# Reviewing a minibinder interface on glycine cleavage system H protein

This site on glycine cleavage system H protein mixes exposed hydrophobic side chains with acidic groups and stretches of loop backbone. A binder has to cover the greasy surface while giving any polar atoms it buries a substitute for water. All structures and binding effects described here come from computation, not experiment.

Target sequence: MNIPEDLRYTKDHEWVKLLDDGSTALAGITDFAQSELGDIVFVELKAPGTKLKAHEVFGTVEAVKTVADLFAPIAGELVGINEALDAAEVVNTDPYGEGWLVKIKVDDAKAVEELLDAASYRQLIGA

Starting binder, 82 residues: SEFEQFDEENDTVEQIYGMILRAMYLAVRIYMRNKGDPEIRRQFEEAVRILRQIREVEPGSPAFRRLARELFDVAIWFLQFQ

Modelled complex:
Amino acid sequence: MNIPEDLRYTKDHEWVKLLDDGSTALAGITDFAQSELGDIVFVELKAPGTKLKAHEVFGTVEAVKTVADLFAPIAGELVGINEALDAAEVVNTDPYGEGWLVKIKVDDAKAVEELLDAASYRQLIGA
Amino acid sequence: SEFEQFDEENDTVEQIYGMILRAMYLAVRIYMRNKGDPEIRRQFEEAVRILRQIREVEPGSPAFRRLARELFDVAIWFLQFQ
């Protein structure tokens, strides 16, 4: 089970990485989440320009055997989606890299620091 | 195509799940490349509806197998756009 030390995590099994500009974050689902969902067939996301409150549903992940809602890990504006997601299998094979889902222009970068670190997330999933 | 060769009675549940995955990948790929086409959208929505019904029945049951057949018929329709 891969849990990178340089990311932040949510109880909804999403990861967050604040980019070098200090105000844009990448987000996706964790290796744990993709393993629990199984083979992912498509991802449905709200459009760039959407304003998100923390924990607001911004999309769904449809797998062969199940479906999961995606919850905004942090408040902000959705400013980008991953164009590679028409090949949704990248979310299974590289959830922290090529399988990223959205870019969020965060309302408050300090809120990222309040998310779970890798050790706390590992404890949450029992890893 | 594998969808035309589907053996509703004898293919294993795991083989059927693999075919479901590949049917949905085909449908998604064609739909994403043709979002302005209402007939393609309608067929994609049908594929998604069938997938959701498959999740509601017992894997391997007659209903599961019949729904898989229905999904694969939609996938066969999508093959014309490759």
């Amino acid at each position: 089970m891969n849990i990178p030390e340089d990311l932040r995590y949510t109880k909804d099994h999403e990861w967050v990485k604040l980019l070098d500009d200090g105000s844009t974050a990448l987000a996706g689902i964790t290796d744990f989440a993709q393993s629990e969902l199984g083979d992912i067939v498509f991802v449905e996301l709200k459009a760039p320009g959407t304003k998100l409150k923390a924990h607001e549903v911004f999309g769904t992940v449809e797998a062969v055997k199940t479906v999961a809602d995606l919850f905004a890990p942090i408040a902000g504006e959705l400013v980008g989606i991953n164009e590679a997601l028409d090949a949704a299998e990248v979310v299974n094979t590289d959830p922290y890299g090529e399988g990223w889902l959205v870019k969020i222009k965060v309302d408050d970068a300090k809120a990222v620091e309040e998310l779970l670190d890798a050790a706390s997330y590992r404890q949450l999933i029992g890893a | 195509s594998e969808f035309e060769q589907f053996d509703e009675e004898n293919d294993t549940v795991e083989q059927i799940y693999g075919m479901i995955l590949r049917a949905m990948y085909l449908a998604v790929r064609i739909y994403m490349r043709n979002k302005g086409d209402p007939e393609i959208r309608r067929q994609f929505e049908e594929a998604v509806r069938i997938l959701r019904q498959i999740r509601e029945v017992e894997p391997g049951s007659p209903a599961f197998r019949r729904l898989a057949r229905e999904l694969f018929d939609v996938a066969i329709w999508f093959l014309q756009f490759q």

At the outset, the binder's first helix lies across target Val41, Phe42 and Val64, and its second helix meets target Phe42 and the segment from Glu62 to Thr66. Each step makes one or more swaps in the binder and is judged against the parent, the best design up to that point.

## The target loop around Val64

Step 1 combines L51Q and R55N on the second helix. Binder Leu51 rests on target Val64, while binder Arg55 forms a salt bridge with target Glu62, hydrogen-bonds to the Ala63 backbone and lies along Lys65 and Thr66. The pair is predicted to diminish binding sharply. No reliable pose emerges; losing a hydrophobic contact and a charge pair together may be the cause.

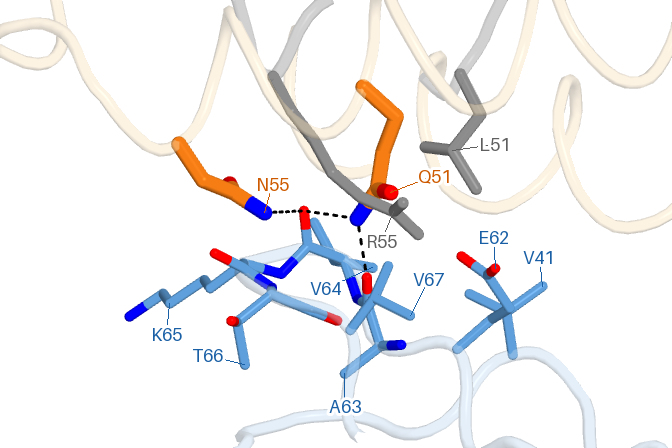
Binder swaps L51Q and R55N near target Glu62, Val64 and Thr66, with old side chains gray, new ones orange and target residues blue. These views use one predicted model apiece and draw its polar contacts as dashes; a bond that most other predictions lack is treated as absent in the text.

Step 2 makes R52K and R55I, replacing the binder arginines that pair with target Glu62. Predicted binding is again greatly diminished, and the binder's placement is uncertain. Lysine keeps its predecessor's charge, but the isoleucine side chain cannot hydrogen-bond, which may contribute.

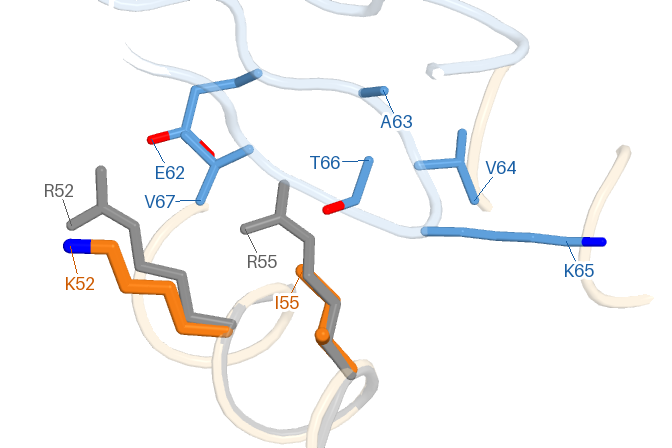
R52K and R55I, laid onto the parent's pose beside target Glu62 to Val67.

Step 3 couples R55Y, at the same loop contact, with Y25F. Binder Tyr25 touches target Val41 and hydrogen-bonds to the Ile40 backbone. Together the swaps are predicted to diminish binding severely. With no dependable pose, the missing hydroxyl and the missing charge both remain suspects.

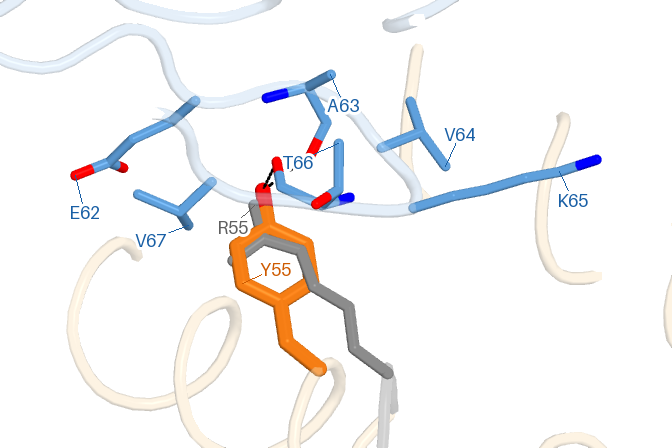
R55Y beside target Glu62, Ala63, Lys65 and Thr66.

## The target's Phe42 patch and the Val64 loop

Step 4 brings Y25M and V28W to the first helix, where Tyr25 meets target Ile40 and Val41, and binder Val28 sits on target Phe42. This is predicted to diminish binding. Binder Trp28 reaches target Phe42, Val43, Leu85 and Asp86 and bonds to the Leu85 backbone, and binder Met24 gains target Phe42. Binder Met25, however, only grazes target Val41 and Glu89, so the losses there may outweigh the gains.

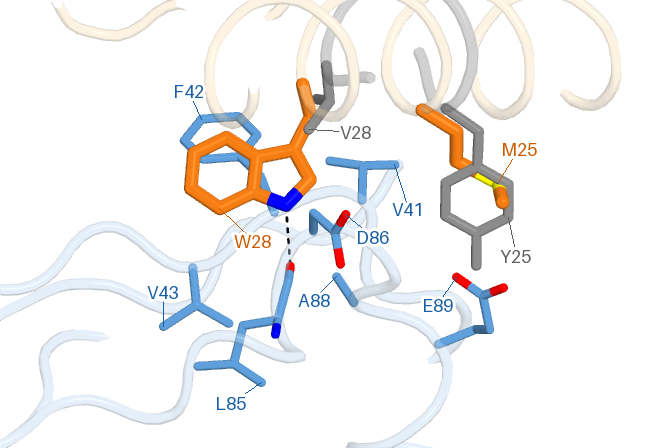
Y25M and V28W among target Val41, Phe42, Leu85 and Glu89.

Step 5 is R55H alone, replacing the arginine that spans target Glu62 to Thr66. The swap is predicted to boost binding and is carried forward. Binder His55 gives up the salt bridge but hydrogen-bonds to the backbone of target Ala63, Val64 and Thr66, still lying against Lys65 and Thr66. Closer engagement of the backbone plausibly repays the lost charge pair. Elsewhere, binder Met32 takes over from Val48 on target Phe42, and binder Leu51 meets target Glu62.

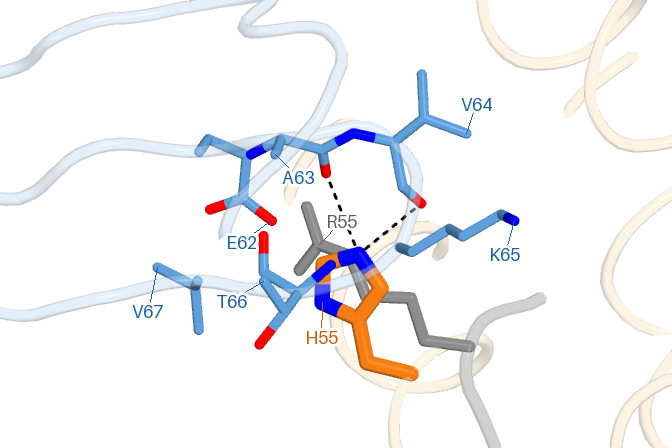
R55H alongside target Ala63, Val64, Lys65 and Thr66.

Step 6 introduces R52H and H55T. Binder Arg52 leans on target Glu62 and pairs with its charge, while binder His55 holds the loop backbone. The prediction is for much diminished binding, with no settled pose. Both replacements are shorter and may fall short of those partners.

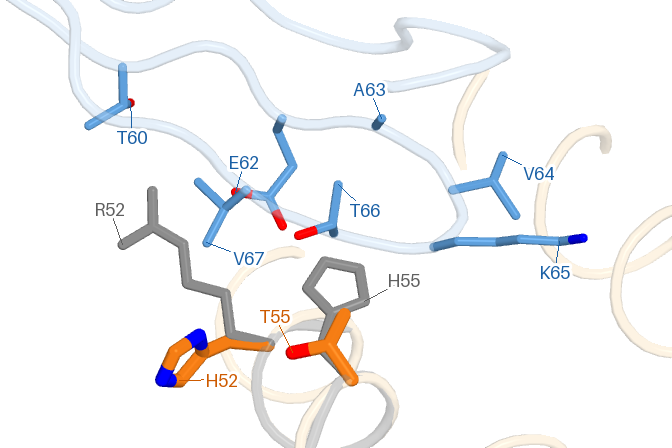
R52H and H55T, superimposed on the parent's pose near target Thr60, Glu62 and Thr66.

Step 7 tries V28F and H55N, changing the valine on target Phe42 and the histidine on the loop. These swaps are predicted to diminish binding steeply. The pose is too uncertain for contacts to explain why.

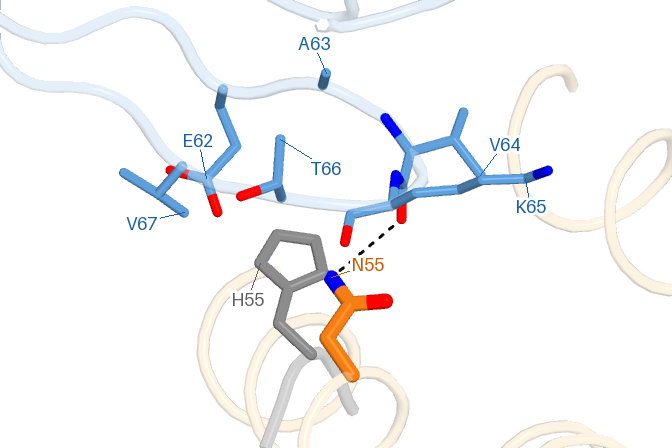
H55N next to target Glu62 through Val67.

Step 8 joins Q5E, at a binder loop position with no lasting target contact, to V28W over target Phe42. Modelled binding is heavily diminished. Binder Trp28 touches target Phe42 and bonds to the Asp86 backbone, without the Val43 and Leu85 contacts of step 4. Binder Tyr25 regains its bond to target Ile40, and binder Val48 replaces Met32 on target Phe42. The tryptophan may fit poorly beside the tyrosine, though the added negative charge could also matter.

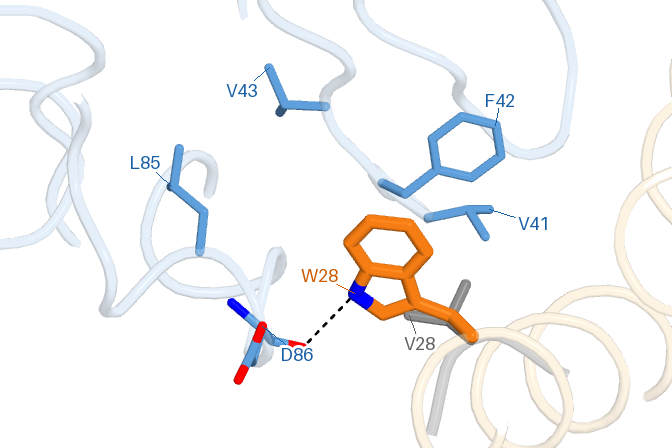
V28W with target Phe42, Val43, Leu85 and Asp86.

Step 9 pairs Y25Q with V28W; in the parent these positions rest on target Val41 and Phe42, respectively. The combination is predicted to boost binding and becomes the parent. Binder Trp28 covers target Phe42, Val43 and Asp86 and bonds to the Leu85 backbone, while binder Gln25 just brushes target Glu89. Target Phe42 gains binder Met24 and Val48 and loses Met32. A flexible neighbour may let the indole settle, but that cannot be enough, given step 4. Glutamine's polarity or the binder's His55 may make the difference.

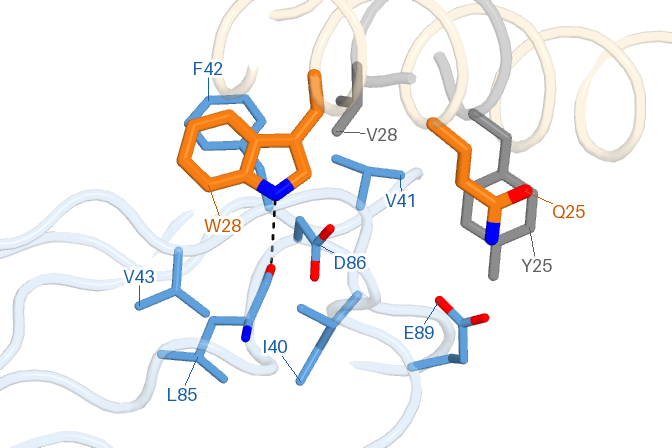
Y25Q and V28W facing target Val41, Phe42, Val43, Leu85 and Glu89.

## The binder's loops

Step 10 makes G36N and E58P at loop positions that have no persistent contact with the target. Predicted binding is essentially unchanged, and the parent stays. Neither new residue engages the target, which probably explains the indifference.

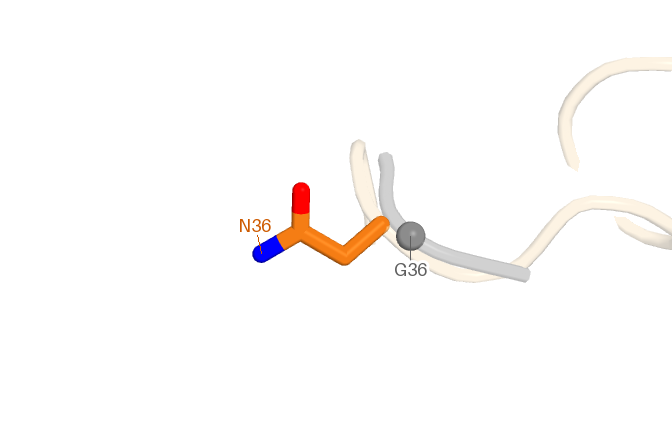
G36N, with no target residue near enough to draw.

## The surface from target Asp39 to Lys65

Step 11 combines Y17F and Q25R. Binder Tyr17 lies on target Val64 and Lys65, and binder Gln25 skims target Glu89. The pair is predicted to diminish binding greatly. The binder adopts a different pose, with its Phe17 disengaged and its Arg25 against target Val67 and salt-bridged to Asp69. The new charge may draw the helix toward another acid, although the lost hydroxyl cannot be excluded.

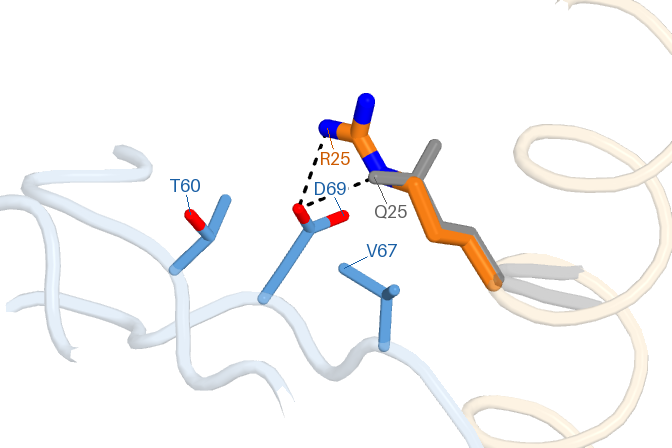
Q25R near target Thr60, Val67 and Asp69, with the old binder laid onto the new pose.

Step 12 makes L21W and H55Y. Binder Leu21 touches target Asp39 and Val64, and binder His55 bonds to the loop backbone. Binding is expected to diminish drastically, and no trustworthy pose results. The larger rings may crowd the loop.

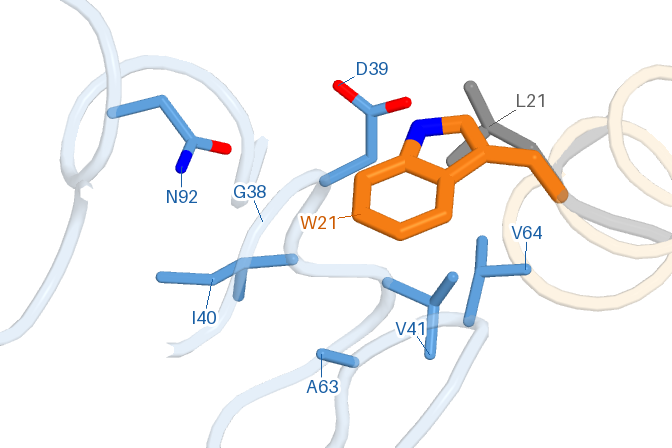
L21W, placed on the parent's pose near target Asp39, Val41 and Val64.

Step 13 changes the same leucine and histidine, both in contact with target Val64, through L21A and H55K. A boost in binding is predicted, and both swaps are kept. Binder Lys55 forms a salt bridge with target Glu62, bonds to the Ala63 and Thr66 backbone and runs along Lys65 and Thr66. Binder Ala21 retains only target Asp39. Binder Gln25 now bonds to the target's Ile40 backbone and contacts Val41 and Glu89, while binder Arg52 keeps its salt bridge but loses its packing. Lysine plausibly unites charge pairing with backbone bonding, and alanine may let the first helix sit closer.

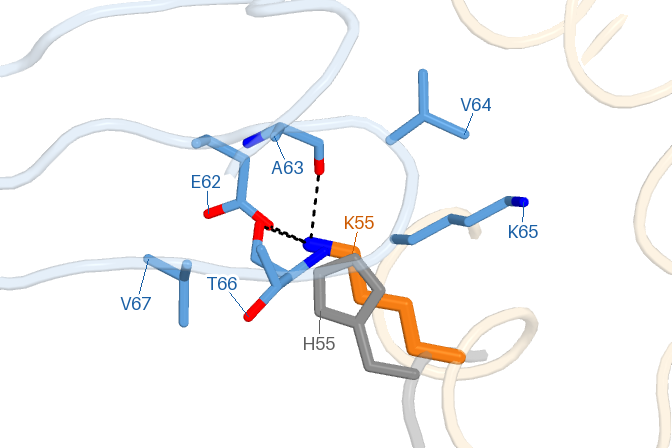
H55K beside target Glu62, Ala63 and Thr66.

Step 14 is K55A alone, trimming the lysine that links target Glu62 and the loop backbone. This swap is predicted to diminish binding. Binder Ala55 scarcely reaches target Lys65, and binder Leu51 returns to target Val64. The lysine's contacts therefore appear to contribute, although the binder still docks without them.

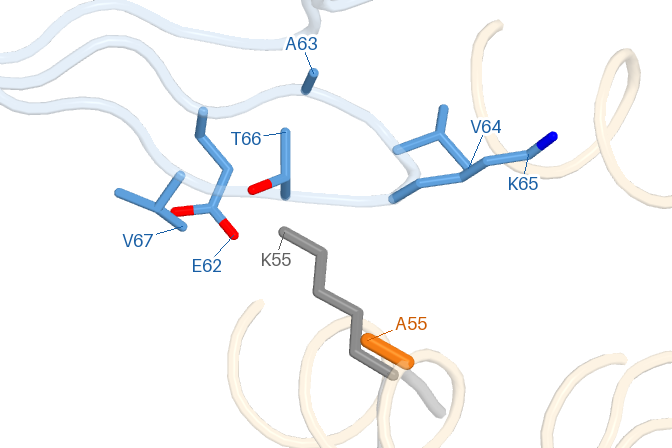
K55A opposite target Glu62, Val64 and Lys65.

## Both helices around target Phe42

Step 15 makes W28I and V48W. Both parent residues touch target Phe42, and the tryptophan also reaches target Val43, Leu85 and Asp86. Computed binding diminishes by a wide margin. Binder Trp48 contacts target Phe42 and Glu62, but binder Ile28 finds only target Val41. Binder Met24, Gln25 and Met32 lose their packing against target Phe42, Val41 and Asp86, respectively, suggesting that relocating the bulk loosens the first helix.

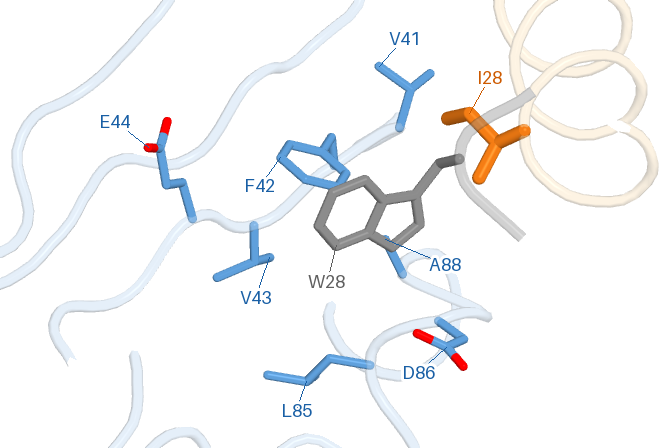
W28I near target Val41, Phe42, Val43 and Leu85.

Step 16 introduces R29T and F44Y. Binder Arg29 lightly touches target Asp86 and Glu89, and binder Phe44 sits against target Phe42. The swaps are predicted to diminish binding strongly, leaving no credible pose. Removing a positive charge near acids or burying a hydroxyl could be responsible.

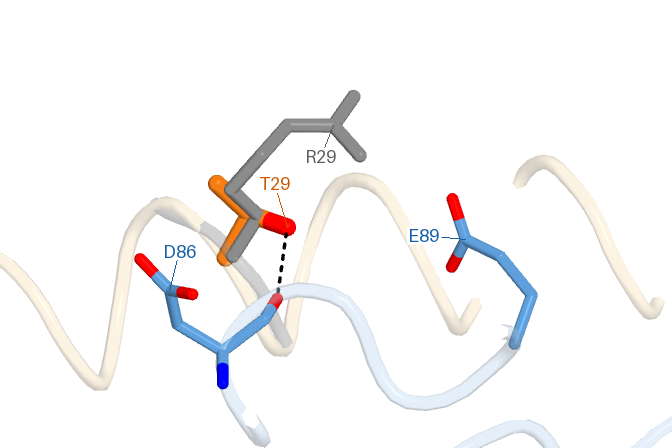
R29T with target Asp86 and Glu89.

## What the site asks of a binder

The best design comes from step 13. It carries L21A, Y25Q, V28W and R55K relative to the start, is predicted to bind far better, and has a confidently modelled interface.

Final sequence: SEFEQFDEENDTVEQIYGMIARAMQLAWRIYMRNKGDPEIRRQFEEAVRILRQIKEVEPGSPAFRRLARELFDVAIWFLQFQ

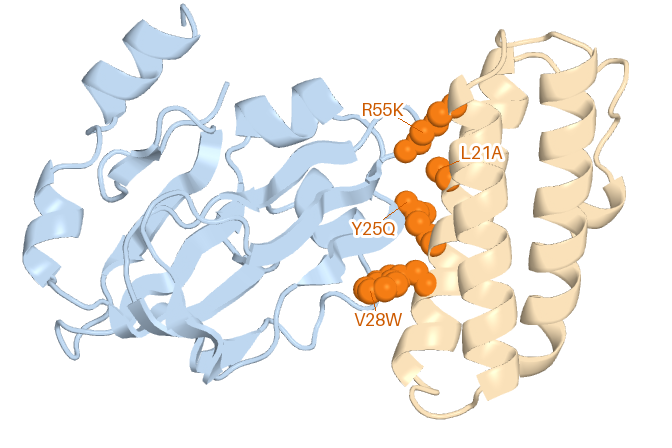
The whole final complex, with the target pale blue, the binder pale orange and side chains that differ from the start as orange spheres.

At the target's Glu62 to Thr66 segment, the predictions favor a hydrogen-bond donor at binder position 55 that reaches the backbone. Histidine serves, as does lysine alongside binder Ala21, with binder Arg52 also pairing with target Glu62. Alanine at 55 is predicted to weaken binding. Asparagine, threonine, isoleucine and tyrosine all fare poorly there, though each comes with another swap.

Over target Phe42, the predictions favor binder Trp28 bonded to the target's Leu85 backbone, supported by the binder's hydrophobic Met24, Phe44 and Val48. That preference depends on context: the tryptophan is part of a gain only with binder Gln25, which ultimately bonds to the target's Ile40 backbone. Binder Tyr17 and Ile20 cover target Val64, and position 21 can be small.

On the evidence of paired swaps, the predictions argue against tryptophan at binder positions 21 or 48, Phe17 with Arg25, and Thr29 with Tyr44. A new salt bridge or aromatic contact is best judged by what happens to the rest of the interface when it forms.